Biochemist: The target is a YgjP-like metallopeptidase domain-containing protein: MKEITREDVLKICEKWQKELKVNVKRIQIREMKNKWGSYSSNGILTLNKELLKFPLECVEYVVLHELLHKIIPNHGRTFKTLLYAYMPEWEKFHEYLKNK

The binder starts as this nanobody, numbered sequentially rather than by an antibody scheme: DVQLVESGGGLVQPGGSLRLSCAASGFTISRLLLSWFRQAPGKEREFIGAIGSVGGTTYYAVSEKGRFTISRDNSKNTLYLQMNSLRPEDTAVYYCAALYGTFGRSNPRKYDYWGQGTLVTVSS

Predicted complex (target, then binder):
């Protein structure tokens, strides 16, 4: 079974920080209960260690979702519209993570 | 070290078909978005399409839908491009490339790994 690496994840994070012009202070991968990721007010992006068992596209979705919340804090229509603009495929990856 | 090597290029008559292969080494292709680009003489490198790892998701340039099909065989660590109904305007060097993630997939400057290219000439 082939897992993605921490370095793969960091490359994804770097690309989205650049695209969204968000400066993440620290990125950490650790065990988390009942969530795939979080982005604190202190600029700490935390990703669930279980994501390493998923395709990198799913990790990309989680990273985008968390970073986008610094711009749009709720999950309303505006958030989903912007999410779709960056990642038209986002629902596929969301459902993949939901069913696992 | 990561390497992508294209093959299967050559001379083909208009209306013909050709299948290109891209063999990967030094990494497992199932982890990355894999794409085909082409570059005609005097033109910029053009996105043809990509295939991801989740459920075989494919992403085609709008202009290329219908004639070209991208596939992958993870057991052989190989990406394919099936080209049908070829025209002289399809003459180009064809490149495979790999990207971490899916964002920016139409922009060649965003790609992390590139093959050397294989020449396809469509001429009567």
């Amino acid at each position: 079974m082939k897992e993605i690496t921490r370095e793969d994840v960091l490359k994804i994070c770097e690309k989205w920080q650049k695209e969204l012009k968000v400066n993440v202070k620290r990125i950490q991968i650790r065990e988390m209960k009942n969530k795939w990721g979080s982005y604190s007010s202190n600029g700490i992006l935390t990703l669930n260690k279980e994501l390493l068992k998923f395709p990198l596209e799913c990790v990309e979705y989680v990273v985008l979702h968390e970073l986008l919340h610094k711009i749009i804090p709720n999950h309303g229509r505006t958030f989903k519209t912007l999410l779709y603009a960056y990642m038209p495929e986002w629902e596929k990856f969301h459902e993949y993570l939901k069913n696992k | 070290d990561v390497q992508l090597v294209e093959s299967g290029g050559g001379l083909v008559q208009p209306g013909g078909s050709l299948r290109l292969s891209c063999a990967a080494s030094g990494f497992t292709i199932s982890r990355l978005l894999l794409s085909w680009f082409r570059q005609a003489p005097g033109k910029e490198r053009e996105f043809i399409g990509a295939i991801g790892s989740v459920g075989g998701t494919t992403y085609y340039a709008v202009s290329e839908k219908g004639r070209f099909t991208i596939s992958r065989d993870n057991s052989k660590n190989t990406l394919y491009l099936q080209m049908n109904s070829l025209r002289p305007e399809d003459t180009a060097v064809y490149y495979c490339a790999a990207l971490y993630g899916t964002f920016g997939r139409s922009n060649p400057r965003k790609y992390d790994y590139w093959g050397q290219g294989t020449l396809v000439t469509v001429s009567s």

Structural biologist: Every structure and outcome here comes from computed predictions of the interface, not from measurement.

Biochemist: What does S53H do in the binder's CDR2?

Structural biologist: It is predicted to be helpful, and becomes the baseline. Serine hydrogen-bonds to target E57 through both backbone and side chain. Histidine keeps the backbone bond and rests against target P55, L56 and E57. That broader contact may outweigh losing the hydroxyl's bond and one from binder V54's backbone to E57.

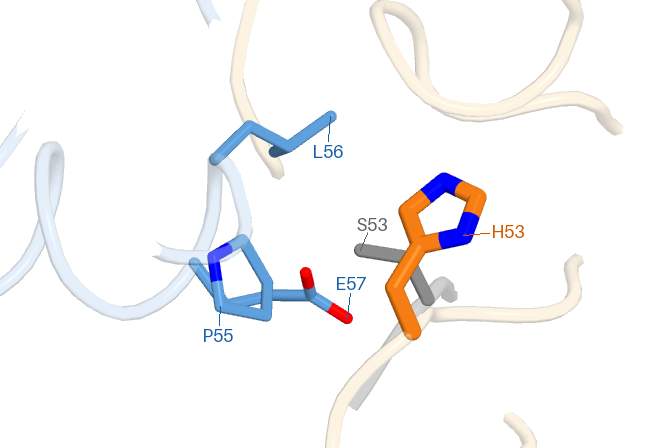
S53H beside target P55, L56 and E57, with the old side chain gray, the new one orange and target residues blue. Throughout, dashed lines are the polar contacts of just the one model drawn; only those that persist from model to model count as bonds in the text.

Biochemist: How about V54N in CDR2 with K110D in CDR3?

Structural biologist: That is a large predicted loss, so the baseline stays. V54 sits against target P55, E57, K92, F93 and Y96, a largely nonpolar patch that probably suits asparagine poorly. Binder K110 only grazes target K15 and E19, and aspartate might repel the latter. The mutant cannot be placed reliably, and neither substitution can be blamed alone.

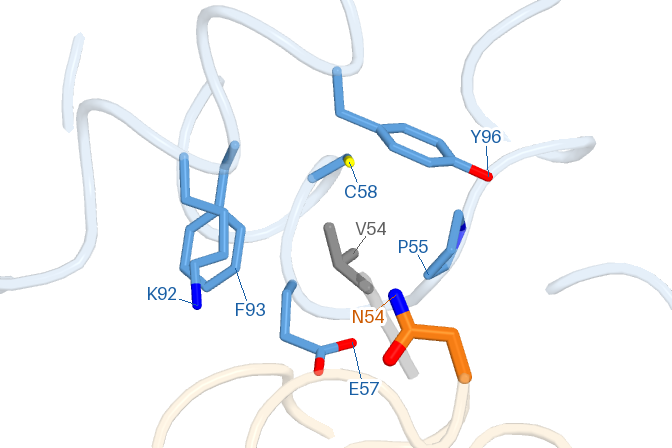
V54N, overlaid on the baseline pose, with target P55, E57, C58, K92, F93 and Y96.

Biochemist: And H53T?

Structural biologist: It is predicted to be neutral, and histidine remains. Threonine trades the ring's contacts with target P55, L56 and E57 for a side-chain hydrogen bond to E57, while binder V54 regains its backbone bond there. Serine bonds similarly, so these contacts don't fully explain why threonine matches histidine.

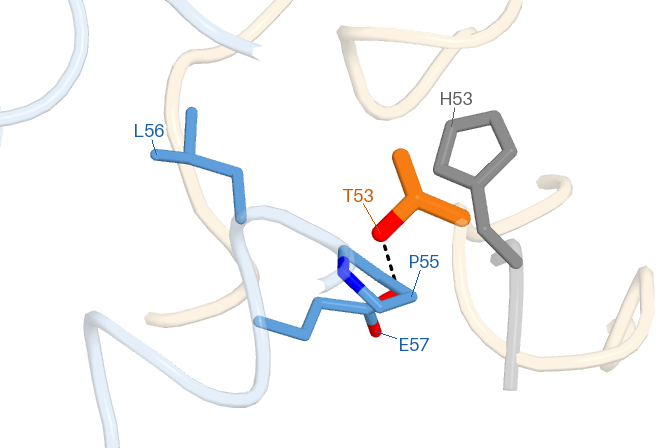
H53T with target P55, L56 and E57.

Biochemist: What happens with G52S in CDR2 and T102S in CDR3?

Structural biologist: Together they are predicted to be strongly deleterious. G52 skims target E57, whereas serine there finds no lasting partner. At binder position 102, the backbone bond to target E60 survives, but the hydroxyl switches from E60 to E57. The pose shifts, and binder H53 loses its hold on E57. Either substitution could be responsible, and neither is kept.

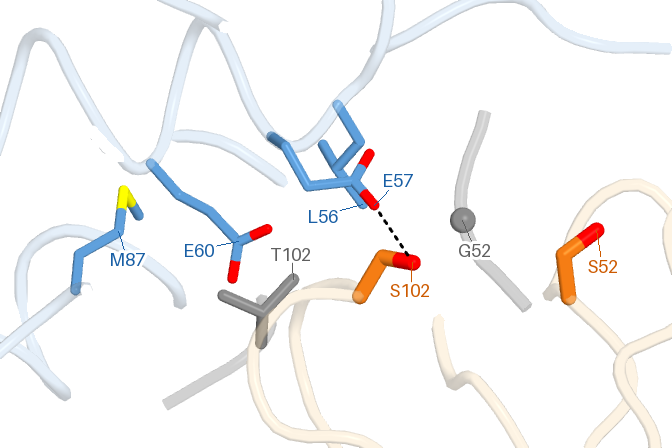
G52S and T102S with target L56, E57, E60 and M87.

Biochemist: What about G52R alone?

Structural biologist: The predicted loss is large. Where glycine lies just beside target E57, arginine leaves the complex without a dependable arrangement, despite its complementary charge. I infer that this spot needs glycine's small size or backbone freedom.

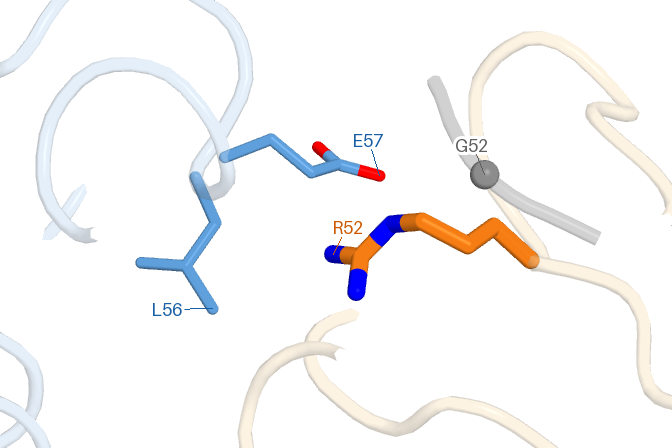
G52R with target L56 and E57.

Biochemist: How does F103G fare in CDR3?

Structural biologist: It is predicted to be very harmful. The phenylalanine ring nestles against target W16, E19 and Y86, all on helices. Glycine preserves only the backbone hydrogen bond to target E60, suggesting that burying the ring is an important part of this interface.

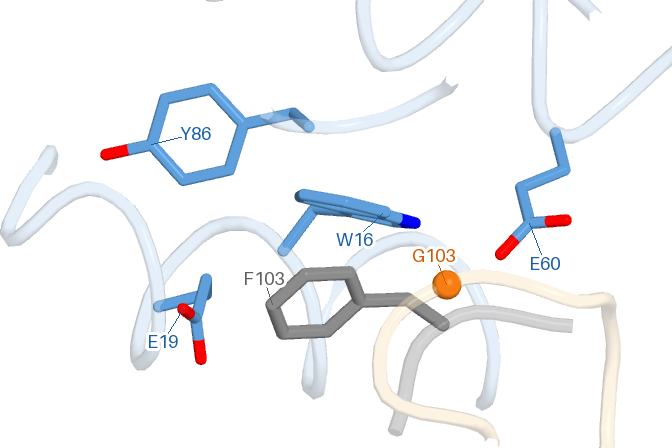
F103G with target W16, E19, E60 and Y86.

Biochemist: And G101L, in the same loop?

Structural biologist: This brings a large predicted loss. G101 lightly brushes target I12, L56 and E60, and with leucine no trustworthy pose emerges. Nonpolar neighbours might seem inviting, but there is probably no room for a side chain.

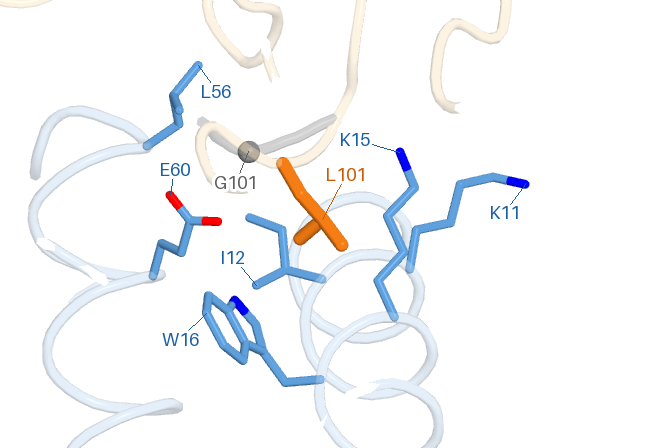
G101L, overlaid on the baseline pose, with target K11, I12, K15, W16, L56 and E60.

Biochemist: What does H53T do when paired with K110Y?

Structural biologist: The pair is predicted to be beneficial, and both enter the baseline. T53 replaces histidine's broad contact with hydrogen bonds and packing focused on target E57. Y110 lies against target E19 and hydrogen-bonds to it, where lysine hardly reaches, although binder D112 loses its salt bridge to target K15. Since H53T alone is neutral, tyrosine likely drives the gain, but the two may cooperate.

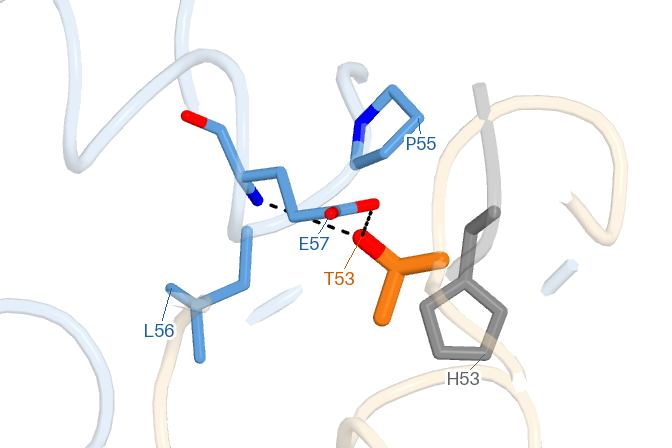
H53T with target P55, L56 and E57.

Biochemist: What about R105H in CDR3?

Structural biologist: It is predicted to be strongly deleterious. Arginine forms a salt bridge with target E89, while histidine makes no persistent target contact. Being shorter and mostly uncharged, it presumably cannot replace that pairing. Binder T53 and Y110 also lose some packing.

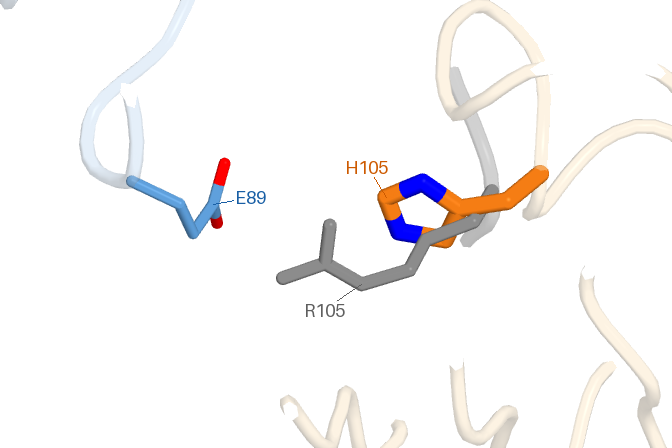
R105H with target E89.

Biochemist: And the CDR3 pair L99Y and G101A?

Structural biologist: A large loss is predicted, and the mutant's placement is uncertain. In the baseline, L99 just reaches target K15, and G101 sits lightly against target I12, K15, L56, E57 and E60. Even a methyl group might crowd position 101, consistent with G101L, but the bulky tyrosine could also be at fault.

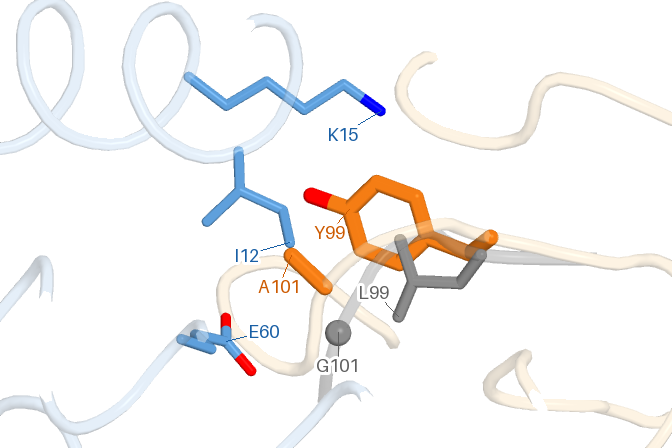
L99Y and G101A with target I12, K15 and E60.

Biochemist: What does Y100Q do, between those positions?

Structural biologist: It is predicted to be very harmful. Tyrosine lies across target D8, K11 and L56. Glutamine keeps the L56 contact and the backbone bond to target K15, and hydrogen-bonds to D8, but leaves K11. Binder T53 and T102 also loosen against target E57. A new polar bond apparently cannot replace the broad aromatic surface.

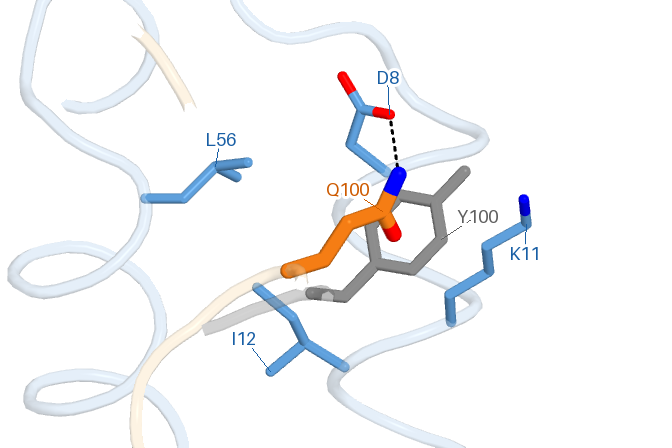
Y100Q with target D8, K11, I12 and L56.

Biochemist: Back in CDR2, how does V54F fare?

Structural biologist: It gives a predicted gain and joins the baseline. Phenylalanine retains valine's contacts with target P55, E57, K92, F93 and Y96, keeps the backbone bond to E57, and also reaches target C58. The larger ring probably fills this partly aromatic patch better, even though binder T53 gives up some contact with E57.

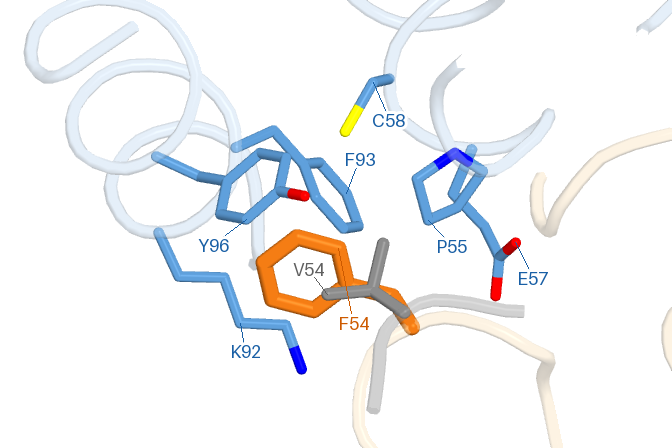
V54F with target P55, E57, C58, K92, F93 and Y96.

Biochemist: What about T28S in CDR1 with L99A in CDR3?

Structural biologist: That mutant is predicted to be strongly deleterious. T28 hydrogen-bonds to target D8, whereas serine leans against target K2 instead. Binder position 99 stays marginal to the interface, yet Y100 loses target L56 and F103 loses a backbone bond to target K15. Leucine may support CDR3's shape, but the two substitutions' effects cannot be separated.

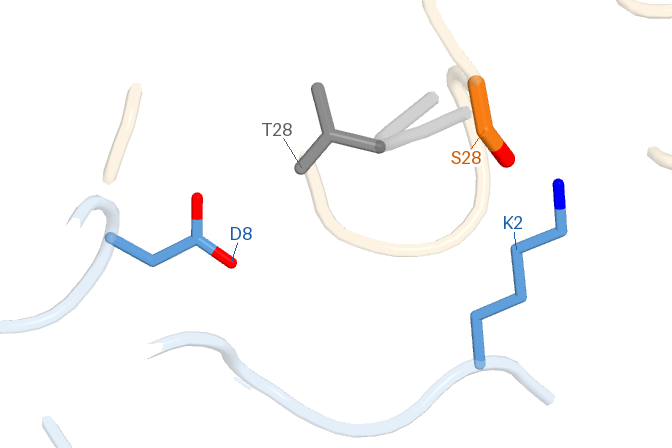
T28S with target K2 and D8.

Biochemist: And F54I?

Structural biologist: It is predicted to be harmful, so phenylalanine stays. Isoleucine still meets target P55, F93 and Y96, but loses C58, K92 and E57, including the backbone bond. Hydrophobicity alone seems insufficient here, and shape probably matters too.

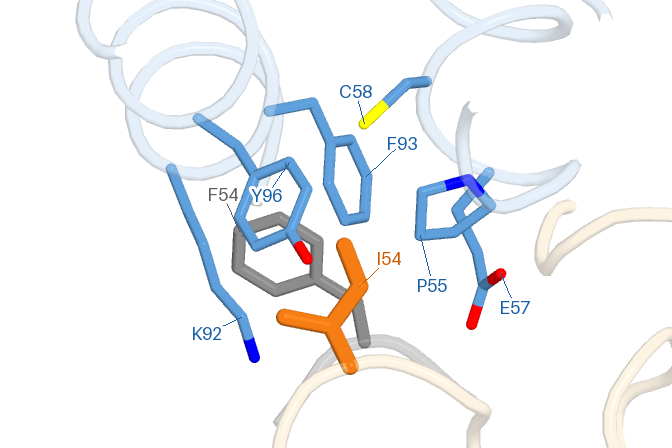
F54I with target P55, E57, C58, K92, F93 and Y96.

Biochemist: What happens with G101R?

Structural biologist: The prediction is a large loss. Glycine skirts target I12, K15, L56, E57 and E60, while the arginine mutant has no reliable docking. The nearby acids apparently cannot compensate for its bulk, which fits the other substitutions at this position.

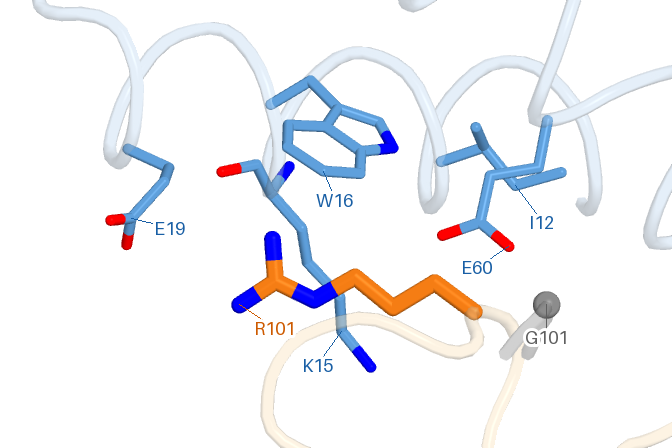
G101R with target I12, K15, W16, E19 and E60.

Biochemist: And S106A in CDR3?

Structural biologist: It is predicted to be harmless, with no clear gain, so serine remains. Neither residue engages the target consistently, which probably explains the tolerance.

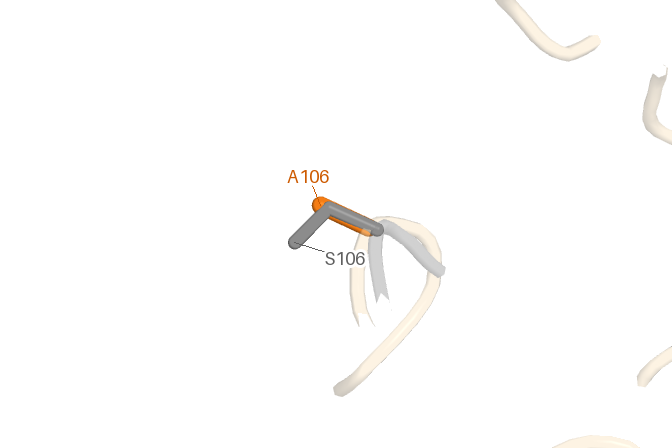
S106A, with no target residue near enough to be drawn.

Biochemist: Which design comes out best overall?

Structural biologist: The one carrying S53T, V54F and K110Y, a large predicted gain over the start, with a confidently modelled interface: DVQLVESGGGLVQPGGSLRLSCAASGFTISRLLLSWFRQAPGKEREFIGAIGTFGGTTYYAVSEKGRFTISRDNSKNTLYLQMNSLRPEDTAVYYCAALYGTFGRSNPRYYDYWGQGTLVTVSS

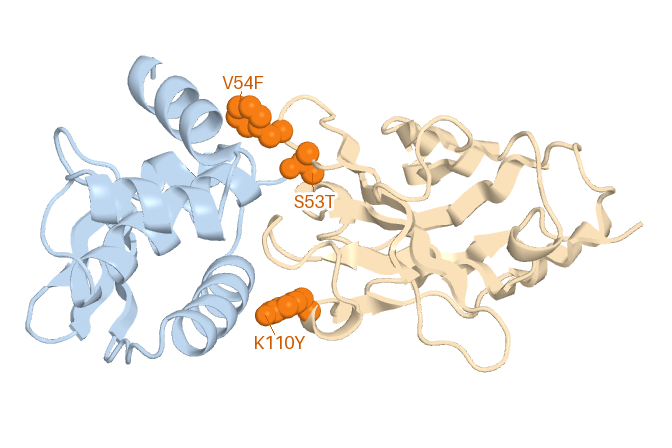
The whole final complex, with the target pale blue, the binder pale orange and side chains that differ from the start as orange spheres.

Biochemist: So what does this target want from a binder?

Structural biologist: The predictions favor aromatic side chains at several binder positions: F54 against the target patch around P55, F93 and Y96; Y100 across target D8, K11 and L56; F103 against target W16, E19 and Y86; and probably Y110 beside target E19. They also favor threonine or histidine at binder position 53, next to target E57, and the long, positive R105 for target E89.

They favor keeping glycine at binder positions 52 and 101, where bulk appears not to fit, and disfavor removing the aromatic rings or that salt bridge. Binder T28, L99 and T102 are safest retained, and asparagine at 54 and aspartate at 110 avoided, though that evidence comes only from paired substitutions.